# Mutating a nanobody against glycerol dehydrogenase

The target is glycerol dehydrogenase from Pelotomaculum schinkii.

Target sequence, possibly one domain of the protein: MGEHTQIIIAPGRYVQGRNAIYEIGEHVSLLGDRVLVIGGKRGLAVTREGRNKSFTEKEIFQVEELFRGEVCNSEIERLTGIAKQHNCNVLVACGGGKAIDAAKAVANNLKIPSVMR

Starting nanobody, numbered sequentially rather than by an antibody scheme: EVQLQASGGGLVQAGGSLRLSCAASGRTSRIYTTAWFRQAPGKEREFVTAIRLRGGSTSYTDSVKGRFTISRDNAKNTVYLEMNSLKPEDTAVYYCATTFSYTSSGILPEDFLSYWGQGTQVTVSS

Folding the sequences together gives this model.
């Protein structure tokens, strides 16, 4: 059962399921309108069609960046810099735990409220 | 809600030049990335080049680097592809496409682009 796509929206939202990606713009629009999306190559690819359609419908600007697979200071700083450069106010992770951890760290650097319960 | 019109194709001899245009209409203020793709007969459509709004950064597939130049005219909502030193291998239908999204990746997958033009034929004779 490999259809279980995990999507986390920092701060504090977790969206699961393949069909849920077509509604991600609804969830994101409650938090902001400029999104940094990070993930591994596969996570970005499998979510791209639904993500792009949903964000376009909600007039959300997105920045898509490949997460290089290491949750380290230099990678977090790189992604934080990209988010600042594009004035991103929401983080979305597409993929597994390392991508999710990276998104949480970037959101924390940007001082976006991280209320995840 | 974005319409794209690609034009400027034609028949040219190897070593020649062409300039393609991609004119956008509709909700153009949100366009962030414009790309050219091409499809030769019997082949899959492939990425050629892209230009991004912020910084004007450009990327090219390896086979066209140094020969093709992408540029934009913001006042006319038009993106241009200058093609020089054309080769028979460049023969294809050329499509322009746009998206409201940004990535720093140089090569763009087709599903990154939201809106597509109809295409213009480029034929390079040997």
């Amino acid at each position: 059962m490999g259809e279980h796509t995990q999507i986390i929206i920092a701060p504090g939202r977790y969206v699961q399921g393949r069909n849920a990606i077509y509604e991600i713009g609804e969830h994101v629009s409650l938090l902001g309108d400029r999104v940094l999306v990070i993930g591994g190559k596969r996570g970005l690819a499998v979510t791209r069609e639904g993500r792009n359609k949903s964000f376009t419908e909600k007039e959300i600007f997105q920045v898509e960046e490949l997460f290089r697979g290491e949750v380290c200071n230099s990678e977090i700083e790189r992604l934080t810099g990209i988010a600042k450069q594009h004035n991103c106010n929401v983080l979305v992770a597409c993929g597994g735990g390392k991508a999710i951890d990276a998104a949480k760290a970037v959101a924390n650097n940007l001082k976006i409220p991280s209320v995840m319960r | 809600e974005v319409q794209l019109q690609a034009s400027g194709g034609g028949l040219v001899q190897a070593g020649g030049s062409l300039r393609l245009s991609c004119a956008a209409s509709g909700r153009t203020s949100r366009i962030y990335t414009t790309a050219w793709f091409r499809q030769a007969p019997g082949k899959e459509r492939e990425f050629v080049t892209a230009i991004r709004l912020r910084g004007g950064s450009t990327s090219y597939t390896d086979s066209v680097k140094g020969r093709f130049t992408i540029s934009r005219d913001n006042a006319k909502n038009t993106v241009y592809l200058e093609m020089n030193s054309l080769k028979p291998e460049d023969t294809a239908v050329y499509y322009c496409a746009t998206t409201f999204s940004y990535t720093s990746s140089g090569i763009l997958p087709e599903d990154f682009l939201s809106y597509w033009g109809q295409g213009t034929q480029v034929t390079v004779s040997s």

Nothing here is measured: every structure and outcome is a computed prediction.

1. What does S114E do in the nanobody's CDR3 loop? Result: predicted affinity increases. Ser114 only grazes the target's Thr56, while the longer glutamate hydrogen-bonds to it. The binder's Phe100 also gains contact with target Ile60 and Phe61. This becomes the best design so far.

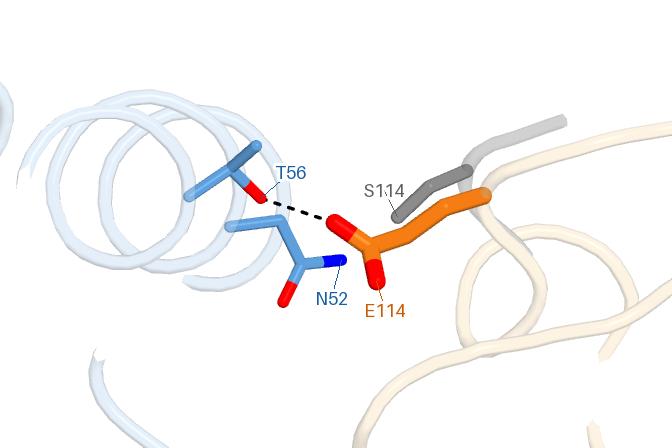
S114E near target Asn52 and Thr56, with the old side chain gray, the new one orange and target residues blue. Each close-up shows one of several predicted models, with close polar atoms joined by dashes; the text goes by what most predictions agree on, which may be fewer bonds.

2. What happens with Y102Q, also in CDR3? Result: it is predicted to destabilize the complex and is dropped. Glutamine keeps tyrosine's backbone hydrogen bonds to Gln62 and Glu64 on a target strand. It hydrogen-bonds to target His86 but no longer packs against that residue or Val63, which may be a poor exchange.

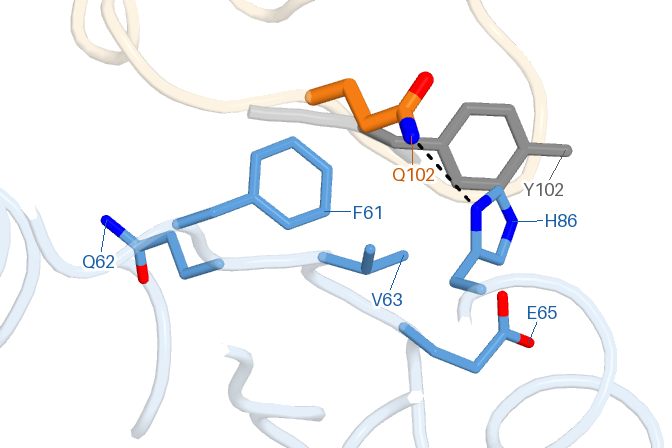
Y102Q beside target Phe61, Val63 and His86.

3. How about lysine at the same position, Y102K? Result: predicted affinity decreases sharply, so Tyr102 stays. The mutation replaces a ring lying against target Phe61, Val63 and His86 with a flexible, charged chain. The complex cannot be modelled reliably, leaving lysine's contacts unknown.

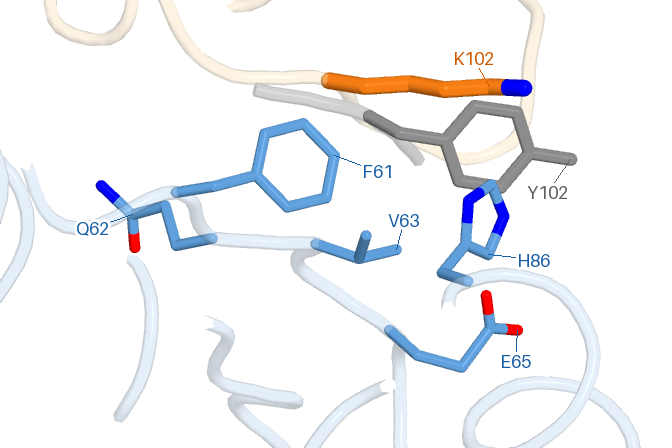
Y102K with target Phe61, Val63 and His86.

4. What does the CDR3 combination Y102K/D111V/Y115N do? Result: it is predicted to be very damaging and is discarded. No dependable binding arrangement emerges. Valine cannot reproduce Asp111's salt bridge to target Arg48, while Tyr115 has only a marginal contact with target Thr56 to lose. Y102K alone could account for the decline.

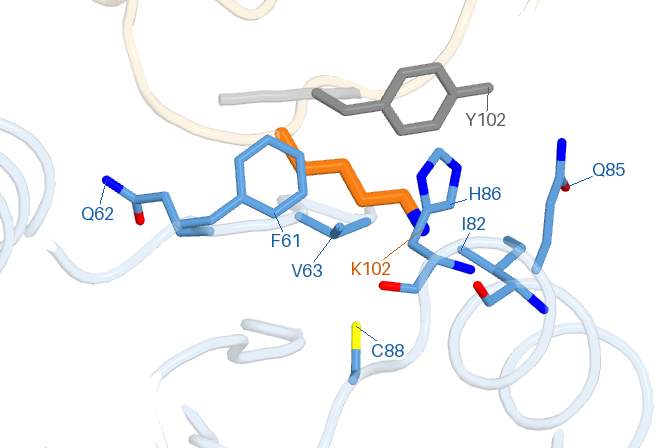
Y102K laid onto the earlier design's pose, near target Phe61, Val63 and His86.

5. What follows from S104Y in CDR3? Result: it is predicted to destabilize the complex severely, and serine stays. Ser104 hydrogen-bonds to target Glu65 through its backbone and side chain. A bulky ring may not fit here, though the mutant's placement is too uncertain to tell.

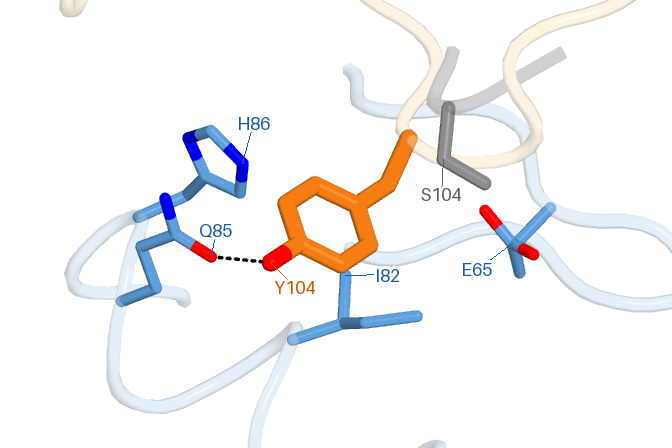
S104Y near target Glu65, Ile82, Gln85 and His86.

6. How does R27K, in CDR1, fare? Result: it is predicted to be advantageous. Arg27's salt bridge to target Glu59 disappears, lysine finds no lasting partner, and the binder's Arg30 stops packing against Glu59. These contacts do not explain the gain. The best design so far is now R27K/S114E.

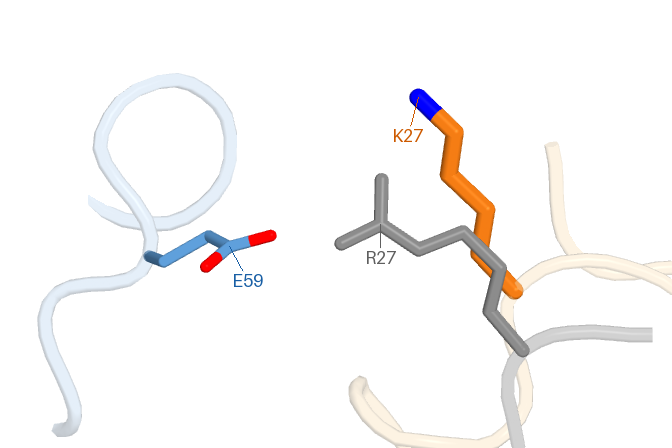
R27K beside target Glu59.

7. What is the effect of F100W/Y102K/E114S? Result: predicted affinity decreases steeply, and the set is dropped. Where Phe100 touches target Glu59, Ile60 and Phe61, tryptophan keeps only Phe61. Lys102 retains tyrosine's contacts, and Ser114 hydrogen-bonds to target Thr56. The binder's Ser101, Thr103 and Ser104 lose hydrogen bonds to the target strand, although Ser104 gains another. That rearrangement may matter, but no single mutation can be blamed.

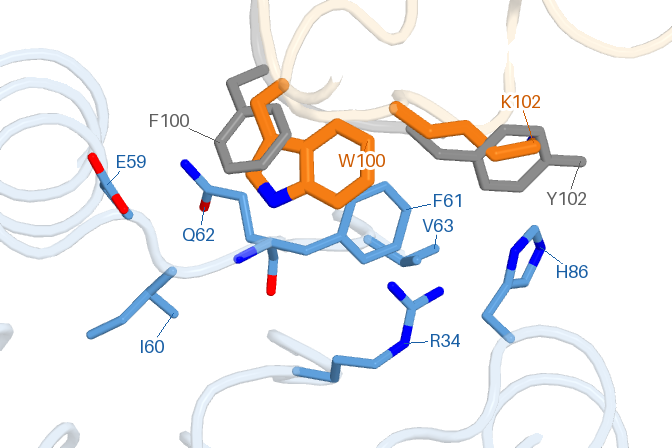
Y102K and F100W along target Glu59 to Val63, with His86.

8. And F100W/Y102K/F112L? Result: this design is predicted to be highly damaging and is set aside. It changes the aromatic residues at 100 and 102 along with Phe112, which rests against target Arg48 and Glu64. Without a trustworthy structure, the new contacts cannot be read.

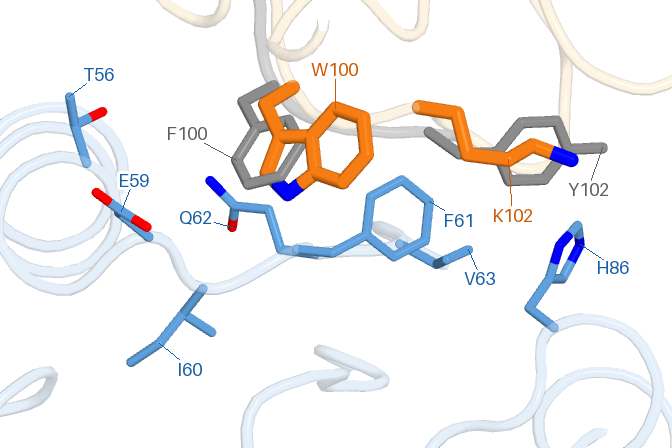
Y102K and F100W near target Thr56, Phe61, Val63 and His86.

9. What about R54S/F100W/D111E, spanning CDR2 and CDR3? Result: it is predicted to destabilize the complex greatly and is not kept. Ser54 removes a positive charge near target Arg34, but also a hydrogen bond to the backbone of target Gln85. Trp100 touches only target Phe61. Glu111, though still acidic, loses the salt bridge and packing with target Arg48. Any of these losses could contribute.

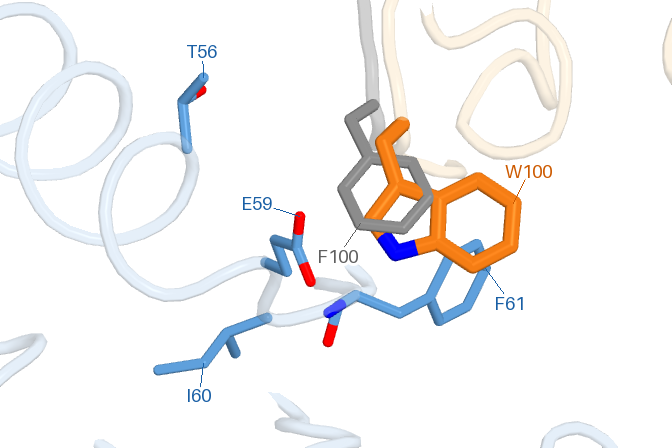
F100W beside target Thr56, Glu59, Ile60 and Phe61.

10. How does Y32F/Y102R/P109M compare? Result: predicted affinity decreases markedly, so the best design so far stands. Before mutation, Tyr32 in CDR1 lies against target Phe61, Tyr102 meets target Val63 and His86, and Pro109 skims target Arg48. The mutant has no clear binding position, leaving the cause unresolved.

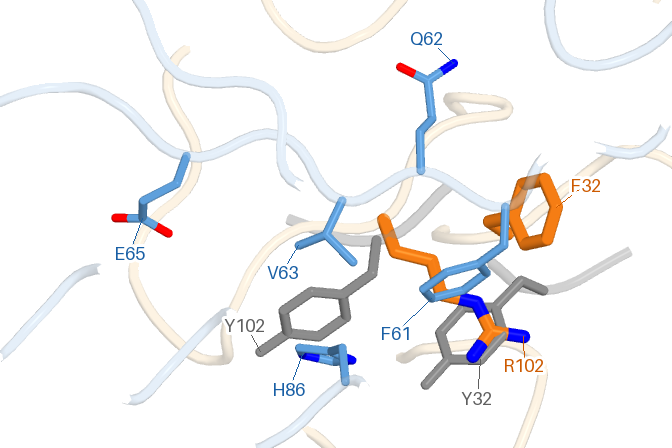
Y102R and Y32F with target Phe61, Val63 and His86.

11. What does F100W/F112L/E114S bring? Result: it is predicted to stabilize the complex. Trp100 lies against target Ile60 and Phe61 and adds a backbone hydrogen bond to Gln62. Leu112 gives up target Glu64 but keeps Arg48, and its backbone bonds to Asn52. Ser114 hydrogen-bonds to target Asn52 and Thr56, while Lys27 gains a salt bridge to target Glu59. Together, these gains seem to outweigh contacts lost by the binder's Ser101 and Thr103. All three mutations carry forward, returning position 114 to its original serine.

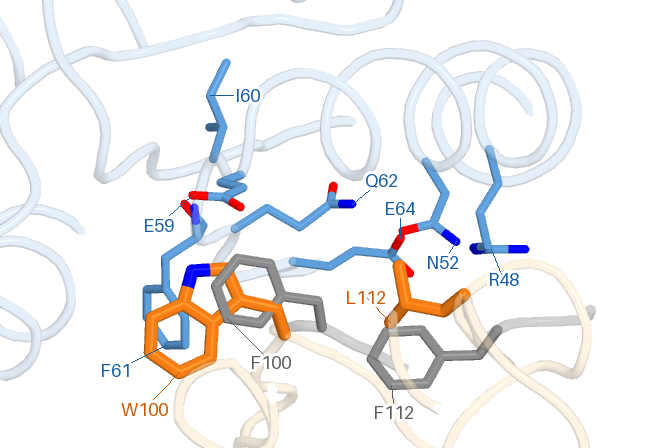
F100W and F112L with target Arg48, Asn52, Ile60, Phe61 and Gln62.

12. What happens with a larger ring, Y102W? Result: it is predicted to be strongly damaging, and tyrosine remains. Tryptophan preserves the backbone pairing but packs against target Phe61 in place of Val63 and His86, suggesting a poorer fit to that patch. The binder's Lys27 also loses its salt bridge to target Glu59.

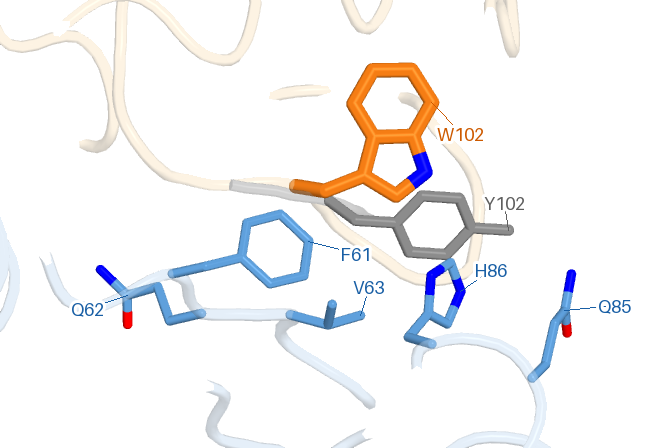
Y102W near target Phe61, Val63 and His86.

13. How does the neighboring mutation S101K fare? Result: predicted affinity decreases sharply, and serine is kept. Ser101 sits against target Gln62, between binder residues whose backbones pair with the strand. Lysine may be too long for that space, although no reliable model is available to confirm it.

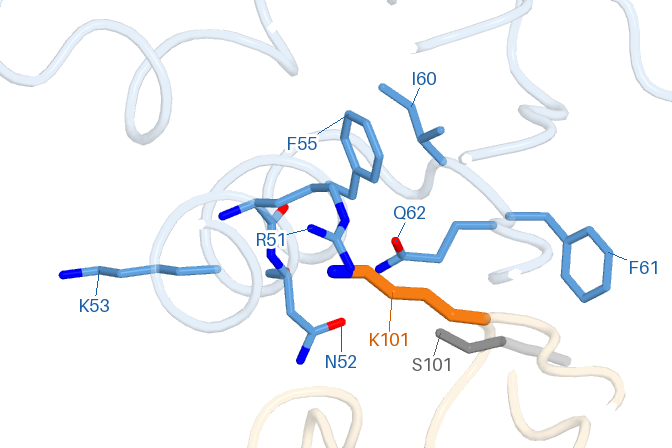
S101K laid onto the earlier design's pose, near target Asn52, Phe55 and Gln62.

14. What comes of K27R/Y102K/G106P? Result: it is predicted to be tolerated, roughly matching the best design so far without replacing it. Arg27 keeps the salt bridge to target Glu59, and CDR3 position 106 has no persistent target contact before or after. Lys102 preserves the backbone pairing and packs against target Val63 and His86, presumably through its hydrocarbon stem. Lysine's effect here therefore appears to depend on the surrounding sequence.

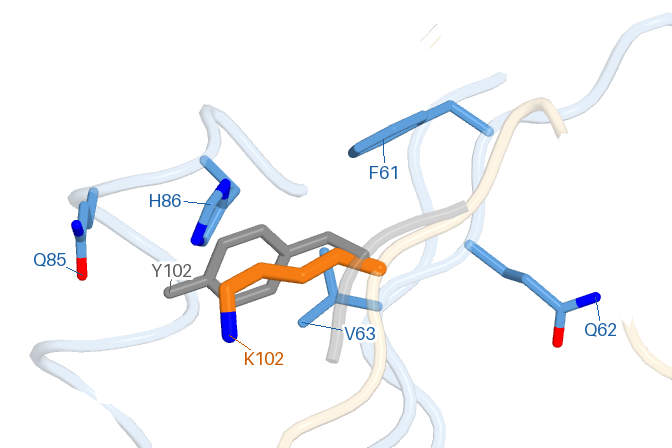
Y102K beside target Gln62, Val63 and His86.

15. What does the CDR1 charge reversal R30E do? Result: it is predicted to destabilize the complex substantially and is rejected. Arg30's salt bridge to target Glu59 gives way to neighboring negative charges, which probably repel. In CDR3, Trp100 loses its backbone bond to target Gln62, and Tyr102 loses contact with target Val63.

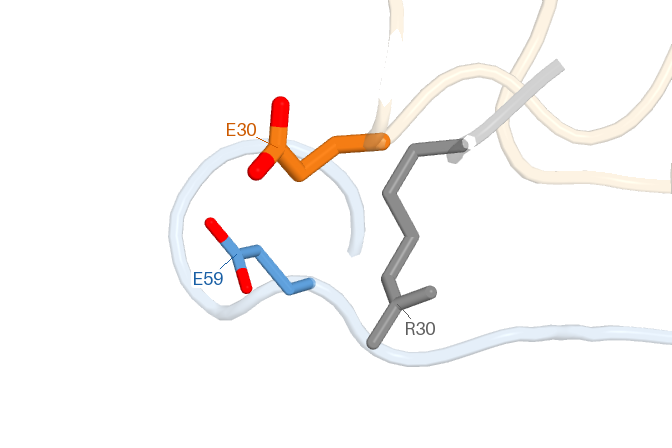
R30E next to target Glu59.

16. What if W100F restores the starting residue? Result: predicted affinity is essentially unchanged, and Trp100 stays. Phenylalanine keeps the packing with target Ile60 and Phe61 and the backbone bond to Gln62, and also touches Glu59. Tryptophan thus seems unnecessary for the gain in design 11.

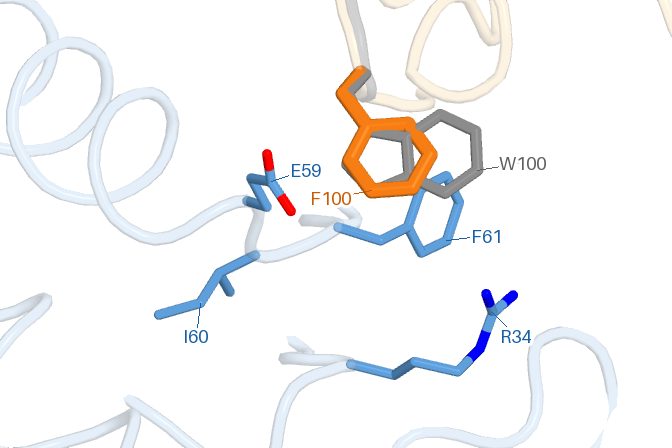
W100F with target Arg34, Glu59, Ile60 and Phe61.

17. How does P109E in CDR3 affect the complex? Result: it is predicted to be tolerated, with no clear gain, so proline remains. Like proline, glutamate rests against target Arg48. Despite their opposite charges, no salt bridge appears.

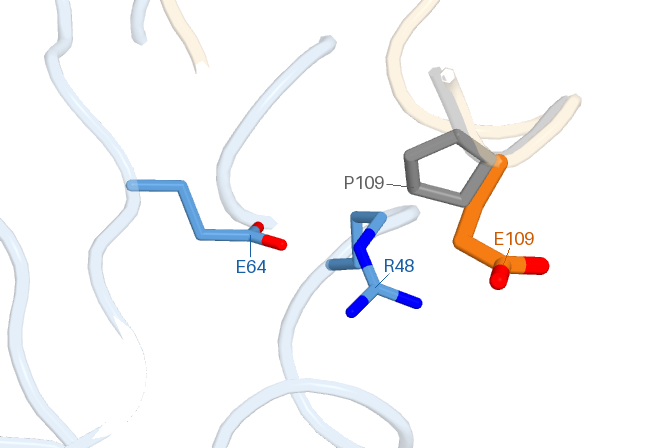
P109E near target Arg48 and Glu64.

The best design overall is design 11. It differs from the start by R27K/F100W/F112L, has a confidently modelled interface, and is predicted to form a much more stable complex.

Final sequence: EVQLQASGGGLVQAGGSLRLSCAASGKTSRIYTTAWFRQAPGKEREFVTAIRLRGGSTSYTDSVKGRFTISRDNAKNTVYLEMNSLKPEDTAVYYCATTWSYTSSGILPEDLLSYWGQGTQVTVSS

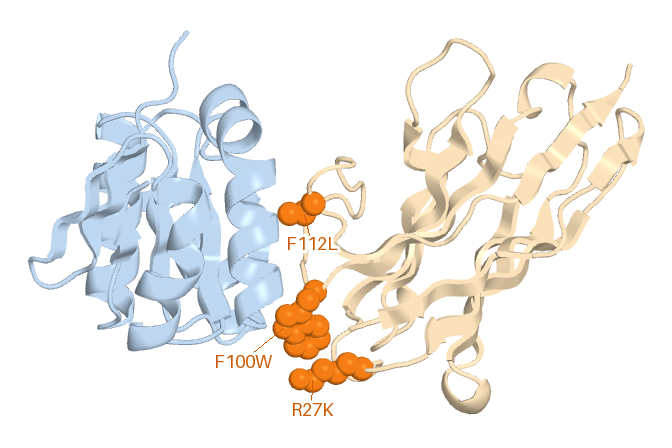
The final complex, with the target pale blue, the binder pale orange and side chains that differ from the start as orange spheres.

The predictions favor a binder whose CDR3 pairs its backbone, at positions 100 and 102, with the target strand at Gln62 and Glu64. Either phenylalanine or tryptophan at 100 covers target Ile60 and Phe61. Tyrosine is the most dependable choice at 102, against target Val63 and His86. Small serines suit 101 and 104, beside target Gln62 and Glu65.

Around that core, the predictions favor complementary charges: Arg30 and either lysine or arginine at 27 near target Glu59, and Asp111 at target Arg48, although Asp111 is never changed alone. Leu112 packing against target Arg48 and Ser114 hydrogen-bonding to target Asn52 and Thr56 are supported in combination. Position 109 accepts proline or glutamate.

The changes to avoid, according to these models, are a negative charge at binder position 30, lysine at 101, tyrosine at 104, and glutamine or tryptophan at 102. Lysine at 102 is risky, since it is predicted to be tolerated in only one of the sequence settings tried.